# Minibinder variants against a tail assembly chaperone

The target is a tail assembly chaperone from Alphaproteobacteria.

Target sequence: MAFDITKFAAADTAVVKLVNGDDAPLLDNEGNRLTVTVYGPGSEQYAEAQQRKQNRIVTRLRKKGKVDASAAEMAAENAEFLAACTVSFDGWTYPPAGNVSQQEMFRAAYADPKLGFIREQVFAFIGEWENFTGNSATS

Starting minibinder: SERIKGLSRNELIIRSLRVLKKNFGFPSASAFPPQMVSNMKNLIDALIDQGIDFEIEELLKALIMSLFPGFEDDSGIDLNDEEDDDEDYKQYLN

The two are predicted to dock like this:
């Protein structure tokens, strides 16, 4: 079997190591880090979420001449974007979503105002293109 | 205010890259990630294809919102061009 050149490809995903407000790691009861695995800008999932976001922007510009949306619309769109770019919550879950699909659980968690510190960390991470240049591969 | 209908595709691309470089800490015109440039061009081309005419300020906001997920605060964005030579950006045209 020939050598698979794609092992040198840039990683499609990376791991966000969650911290609290003091930059201390979030840990479970056994001392394991709580993380989020996300798709990066080179992934198909990010590209699809990006395209949906661009379509909304173009529609608002066409109809209103401005990109602005209400705070509620922006929150829902941001939660949808992050959920589409989320592979997994690692070591944790979001029980208030109830018995729903994984994608619906992600969206609900990102829309929860009490978890804003998590949402902000994930957005900041995904917004840094450097996190996906091959040195942030899952291990 | 300046309208996008008065500018060519190449002028829109160069103007957008100058603003991005100025506002987001890119050290040179050669430092843009290729996928970021591709995404920017896709949005510009979508807007041109729709025949939409609006202020260039709204184009630049749209680009920033598209390229930087979760970006919500545009109050600190400087829309003035850098003093870079247009030649510094030619590699991204086409």

All structures here are modeled, and every effect on binding is a prediction that has not been tested by experiment.

## 1. p.Gln35Tyr + p.Glu58Asp

With p.Gln35Tyr + p.Glu58Asp, in binder helices 2 and 3, the mutant ranks far worse than the start, which remains the running best. Originally, Gln35 rests on target Pro41 and Trp129, while Glu58 lies against target Lys66 and hydrogen-bonds to the Val67 backbone. The mutant cannot be placed reliably on the target. Aspartate may be too short for that bond, or tyrosine too bulky for its site.

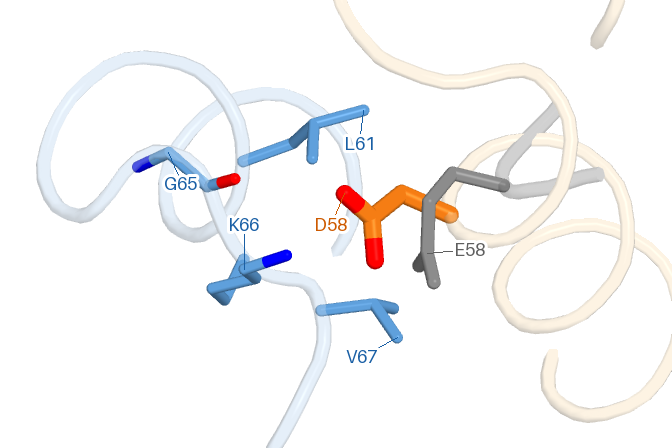
Binder p.Glu58Asp, with the old side chain in gray, the new one in orange, and target Leu61, Gly65, Lys66 and Val67 in blue. Each close-up shows one of several predicted models, with close polar atoms joined by dashes; the text follows the consensus of the predictions, so the two can differ.

## 2. p.Leu43Phe + p.Glu58Lys

The pair p.Leu43Phe + p.Glu58Lys ranks about level with the start and is not kept. In binder helix 2, Leu43 touches target Gln54, and the larger phenylalanine also reaches Ile57 and Val58. Binder Lys58 lies against target Leu61 and Val67, bonding to the backbone of Gly65 instead of Val67. Other contacts shift both ways, so gains and losses may cancel.

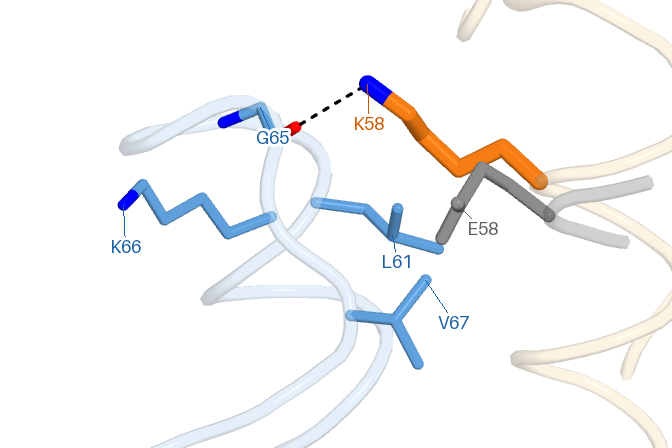
Binder p.Glu58Lys beside target Leu61, Gly65, Lys66 and Val67.

## 3. p.Glu58His

On its own, p.Glu58His ranks worse, and the start stays in place. No dependable bound model emerges to show what replaces glutamate's contacts with target Lys66 and Val67. Taken with the aspartate and lysine mutants, this suggests that binder position 58 needs a long, flexible side chain to reach the backbone of the target loop.

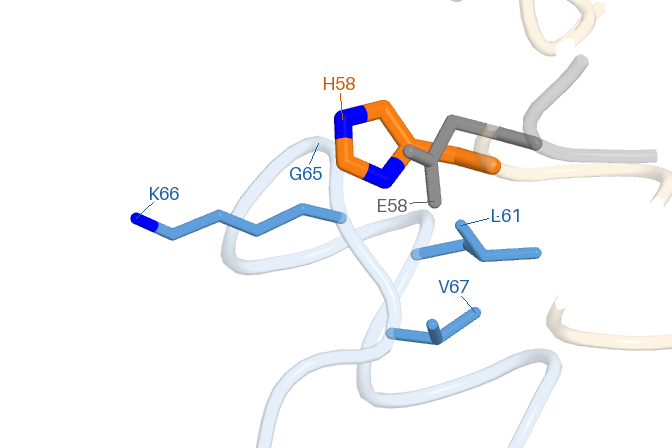
Binder p.Glu58His with target Leu61, Gly65, Lys66 and Val67.

## 4. p.Phe68Tyr + p.Pro69Ile

The ranking hardly moves with p.Phe68Tyr + p.Pro69Ile, in the binder loop after helix 3, and neither mutation is retained. Either ring at position 68 only grazes the target. Pro69 sits on target Phe81 and Phe123, and isoleucine extends this largely hydrophobic contact to Tyr46, Ile126 and Gly127. Binder Asp74 also comes close to target Asp68, and their repulsion may offset the extra packing.

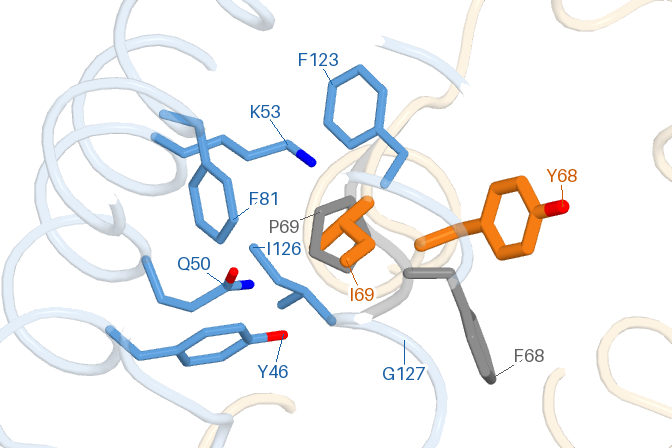
Binder p.Phe68Tyr + p.Pro69Ile among target Tyr46, Lys53, Phe81, Phe123, Ile126 and Gly127.

## 5. p.Ala62Ile + p.Phe68Trp

Combining p.Ala62Ile + p.Phe68Trp gives a mutant that ranks worse than the start and is dropped. Beforehand, Ala62 in binder helix 3 lightly brushes target Ile57, Leu61 and Val67, as binder Phe68 does target Lys53, Gly127 and Trp129. The mutant's placement is uncertain. One or both sites may lack room for a larger side chain.

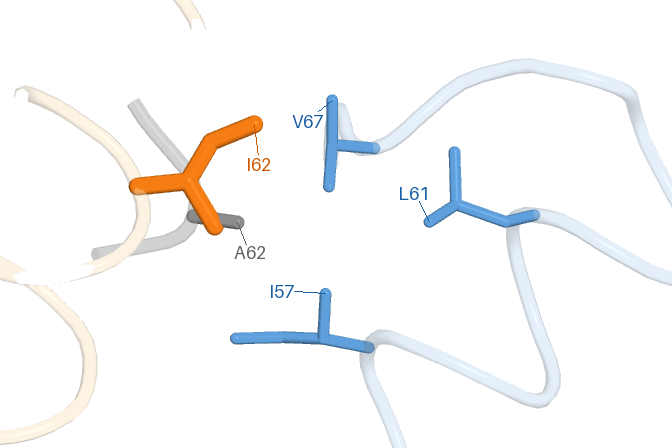
Binder p.Ala62Ile facing target Ile57, Leu61 and Val67.

## 6. p.Ser66Leu

The helix 3 mutation p.Ser66Leu ranks far better than the start and becomes the running best. Serine's side chain hydrogen-bonds to target Gln50 and Gln54. Leucine gives up those bonds, keeps the backbone bond to Gln50, and nestles against Gln50, Lys53, Gln54 and Ile57 on the target helix. Elsewhere, binder Ile52 gains contact with target Leu61, and binder Asn39 loses its backbone bond to target Gln54.

Although this target patch looks polar, the carbon stems of glutamine and lysine can form a nonpolar surface together with isoleucine. Burying that surface is probably worth more than serine's hydrogen bonds, which compete with water. Leucine also favors a helix more than serine does.

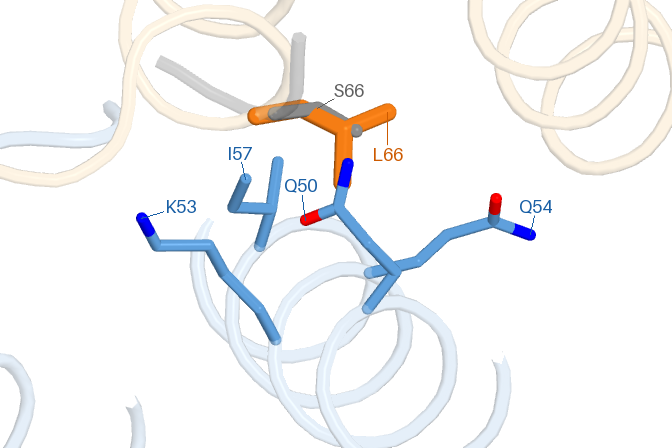
Binder p.Ser66Leu beside target Gln50, Lys53, Gln54 and Ile57.

## 7. p.Leu43Tyr + p.Leu47Arg

Added to the Leu66 design, p.Leu43Tyr + p.Leu47Arg ranks far worse and is discarded. In binder helix 2, Leu43 meets target Gln54, and Leu47 covers target Val58 and Leu61. The mutant yields no trustworthy complex. Burying arginine's charge against hydrophobic residues is a plausible cause, though tyrosine's hydroxyl could contribute.

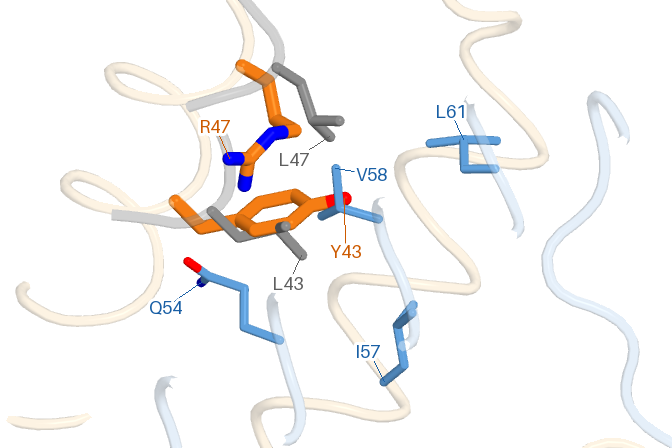
Binder p.Leu43Tyr + p.Leu47Arg opposite target Gln54, Ile57, Val58 and Leu61.

## 8. p.Gln35Asn

Shortening a helix 2 side chain with p.Gln35Asn leaves the ranking about the same, so glutamine stays. Both amides lie against target Trp129, although binder Met36 loses its contact with that ring in the mutant. The exact length of a neutral amide seems to matter little here.

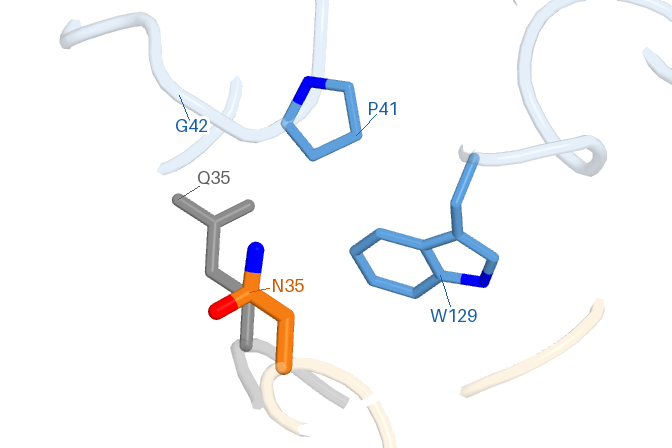
Binder p.Gln35Asn near target Pro41, Gly42 and Trp129.

## 9. p.Asn42Ser + p.Leu43Phe

The helix 2 mutant p.Asn42Ser + p.Leu43Phe ranks alongside the running best without replacing it. Position 42 only skims target Gln54 in either form. Phe43 extends leucine's contact with target Gln54 to Ile57, Val58 and Leu61, but binder Leu47 loses its hold on the last two. The ring appears mostly to take over surface that was already covered.

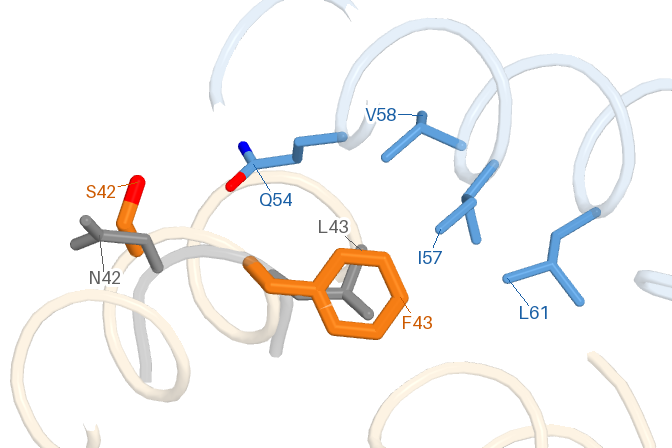
Binder p.Asn42Ser + p.Leu43Phe with target Gln54, Ile57, Val58 and Leu61.

## 10. p.Gln35Asp + p.Lys61Ile

With p.Gln35Asp + p.Lys61Ile, in helices 2 and 3, the design ranks far worse and is set aside. Asp35 makes no lasting contact where glutamine met target Trp129, and binder Pro33 and Met36 leave that ring too. Binder Ile61 only grazes target Val67, which lysine leaned on. A new salt bridge from binder Glu72 to target Arg119 does not make up the difference. Since the similarly sized asparagine is tolerated at 35, a negative charge beside the tryptophan is suspect, but neither mutation is tested alone.

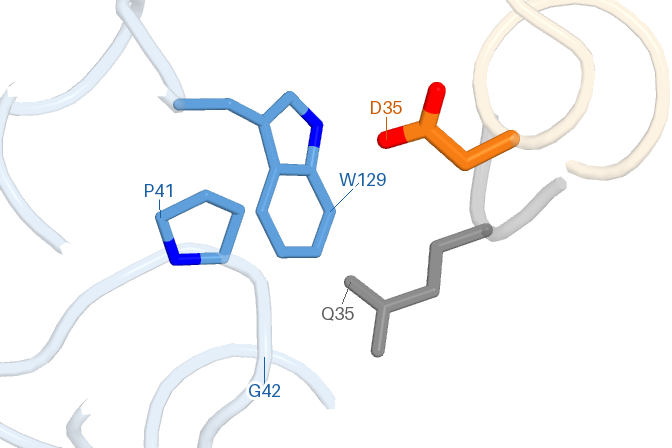
Binder p.Gln35Asp near target Pro41, Gly42 and Trp129.

## 11. p.Met65Trp

In helix 3, p.Met65Trp ranks about even with the running best, and methionine is retained. The backbone hydrogen bond to target Lys53 persists. Methionine touches target Val67 and Met74, whereas tryptophan touches Lys53, Ile57 and Met74. The site apparently accepts a large ring, exchanging one set of nonpolar contacts for another.

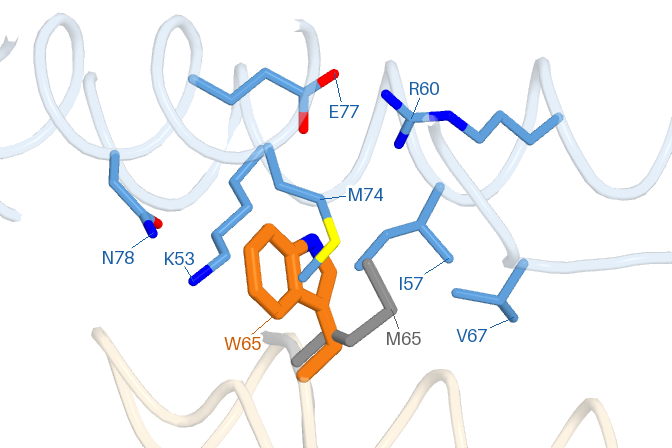
Binder p.Met65Trp among target Lys53, Ile57, Val67 and Met74.

## 12. p.Glu72Asp

The loop mutation p.Glu72Asp makes no appreciable difference to the ranking and is not carried forward. Glu72 scarcely reaches target Asn78 in the running best, and the shorter aspartate has no consistent partner. This position probably contributes little to the interface.

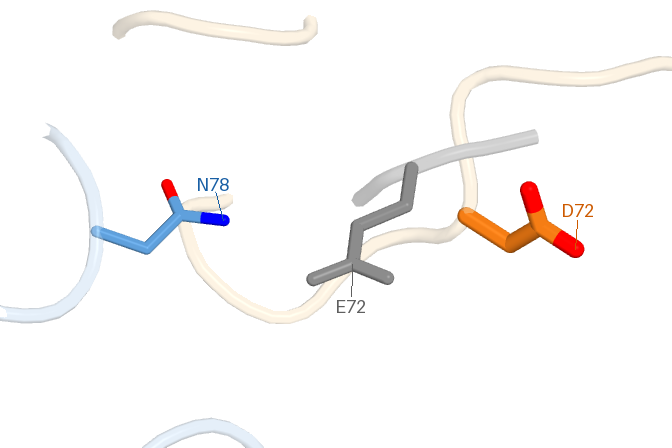
Binder p.Glu72Asp and target Asn78.

## 13. p.Pro33Asp + p.Phe54Tyr

Changing two binder loops with p.Pro33Asp + p.Phe54Tyr ranks far worse, so the Leu66 design stands. Pro33 normally rests on target Trp129, and Phe54 on target Leu61. The mutant's bound arrangement is too uncertain to read. Both mutations bring polar groups to nonpolar contacts, and either could be responsible.

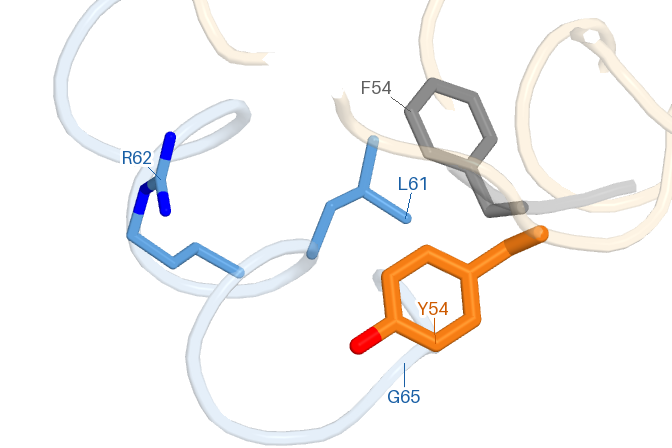
Binder p.Phe54Tyr beside target Leu61, Arg62 and Gly65.

## 14. p.Pro33Tyr + p.Asn39Ser

The pair p.Pro33Tyr + p.Asn39Ser ranks better and joins Leu66 in the running best. In the binder loop, Tyr33 keeps proline's contact with target Trp129 and also reaches Thr133. Ser39 in helix 2, like asparagine, only brushes target Gln50 and Gln54. Binder Glu58 gains a salt bridge to target Lys66, while binder Leu66 slips off target Lys53. Broader coverage by the aromatic ring is a plausible explanation, though its effect is not separated from serine's.

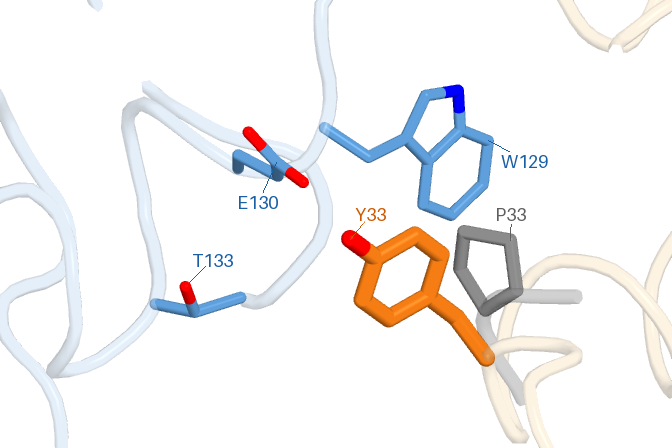
Binder p.Pro33Tyr with target Trp129, Glu130 and Thr133.

## 15. p.Ser39Gly + p.Leu60Tyr

With p.Ser39Gly + p.Leu60Tyr, the mutant ranks better than the running best and takes its place. Gly39 remains at the fringe of target Gln50 and Gln54, and position 60 in binder helix 3 has no stable target contact before or after. Binder Met65 now touches target Ile57. Binder Leu66 regains target Lys53 but loses its backbone bond to Gln50, and binder Glu58 loses its salt bridge. These mixed shifts do not clearly explain the improvement.

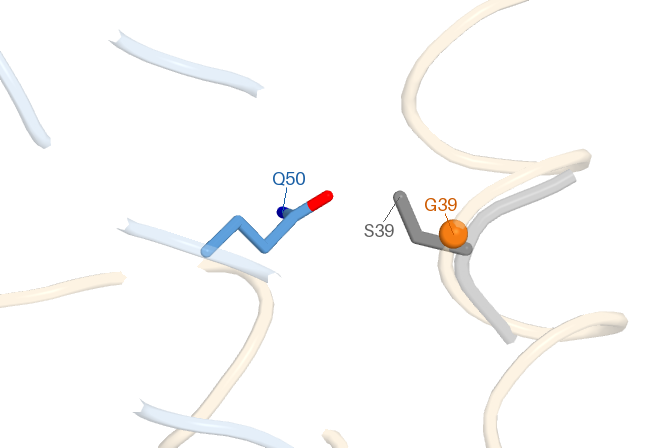
Binder p.Ser39Gly and target Gln50.

## 16. p.Ile52Trp + p.Met65Phe

The mutant p.Ile52Trp + p.Met65Phe ranks far worse and is not kept. In the loop between binder helices 2 and 3, Trp52 retains target Arg62 but trades Leu61 for Val58. Binder Phe65 keeps target Val67 and the backbone bond to Lys53 but trades Ile57 for Met74. Binder Leu67 loses its backbone hydrogen bond to target Trp129, and binder Phe68 comes off that ring. The added bulk may shift the binder. Tolerance of tryptophan at 65 in an earlier background points tentatively to position 52.

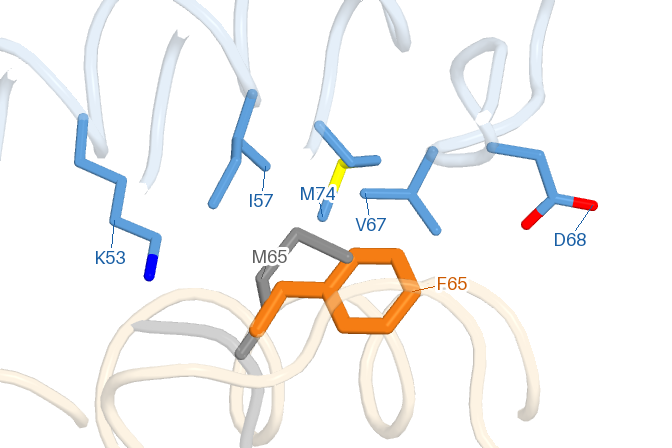
Binder p.Met65Phe among target Lys53, Ile57, Val67, Asp68 and Met74.

## 17. p.Tyr33Ala + p.Glu72Asp

The loop mutations p.Tyr33Ala + p.Glu72Asp rank worse, leaving the running best unchanged. Ala33 still touches target Trp129 but no longer Thr133, and Asp72 loses glutamate's faint contact with target Asn78. Binder Leu67 and Phe68 also disengage from target Trp129. Because p.Glu72Asp alone is neutral in an earlier background, removal of the tyrosine ring is the likelier cause.

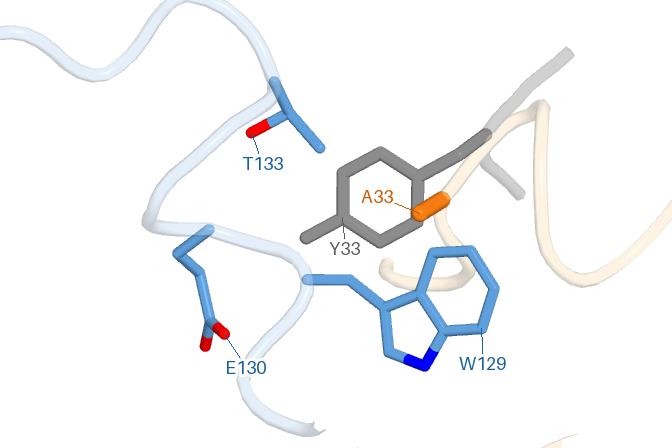
Binder p.Tyr33Ala with target Trp129, Glu130 and Thr133.

## The overall best

The best design is mutant 15, which ranks far better than the start and has a confidently modeled interface. Relative to the start, it carries p.Pro33Tyr + p.Asn39Gly + p.Leu60Tyr + p.Ser66Leu.

Final sequence: SERIKGLSRNELIIRSLRVLKKNFGFPSASAFYPQMVSGMKNLIDALIDQGIDFEIEELYKALIMLLFPGFEDDSGIDLNDEEDDDEDYKQYLN

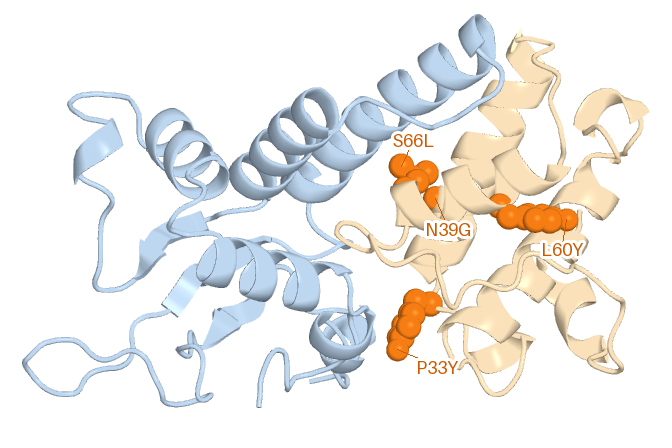
The whole final complex, with the target in pale blue, the binder in pale orange, and side chains that differ from the start as orange spheres.

## What this target wants from a binder

The predictions favor hydrophobic cover along the target helix from Gln50 to Arg62. Leucine at binder position 66 has the clearest support, and binder Leu43, Leu47, Ile52, Phe54 and Met65 complete that face. Extra size brings no evident benefit with phenylalanine at 43 or tryptophan at 65.

Around target Trp129, the models favor tyrosine at binder position 33 and a neutral amide at 35, supported by binder Met36, Phe68 and the Leu67 backbone. Proline at binder position 69 suffices for target Phe81 and Phe123. At binder position 58, a long polar side chain seems to suit the target loop from Gly65 to Val67, with reach perhaps mattering more than charge.

The predictions argue against histidine at binder position 58. With less certainty, because the mutations come in pairs, they also disfavor aspartate at 33, 35 or 58, alanine at 33, added polar groups at 43, 47 or 54, and much bulkier side chains at 35, 52, 62 or 68.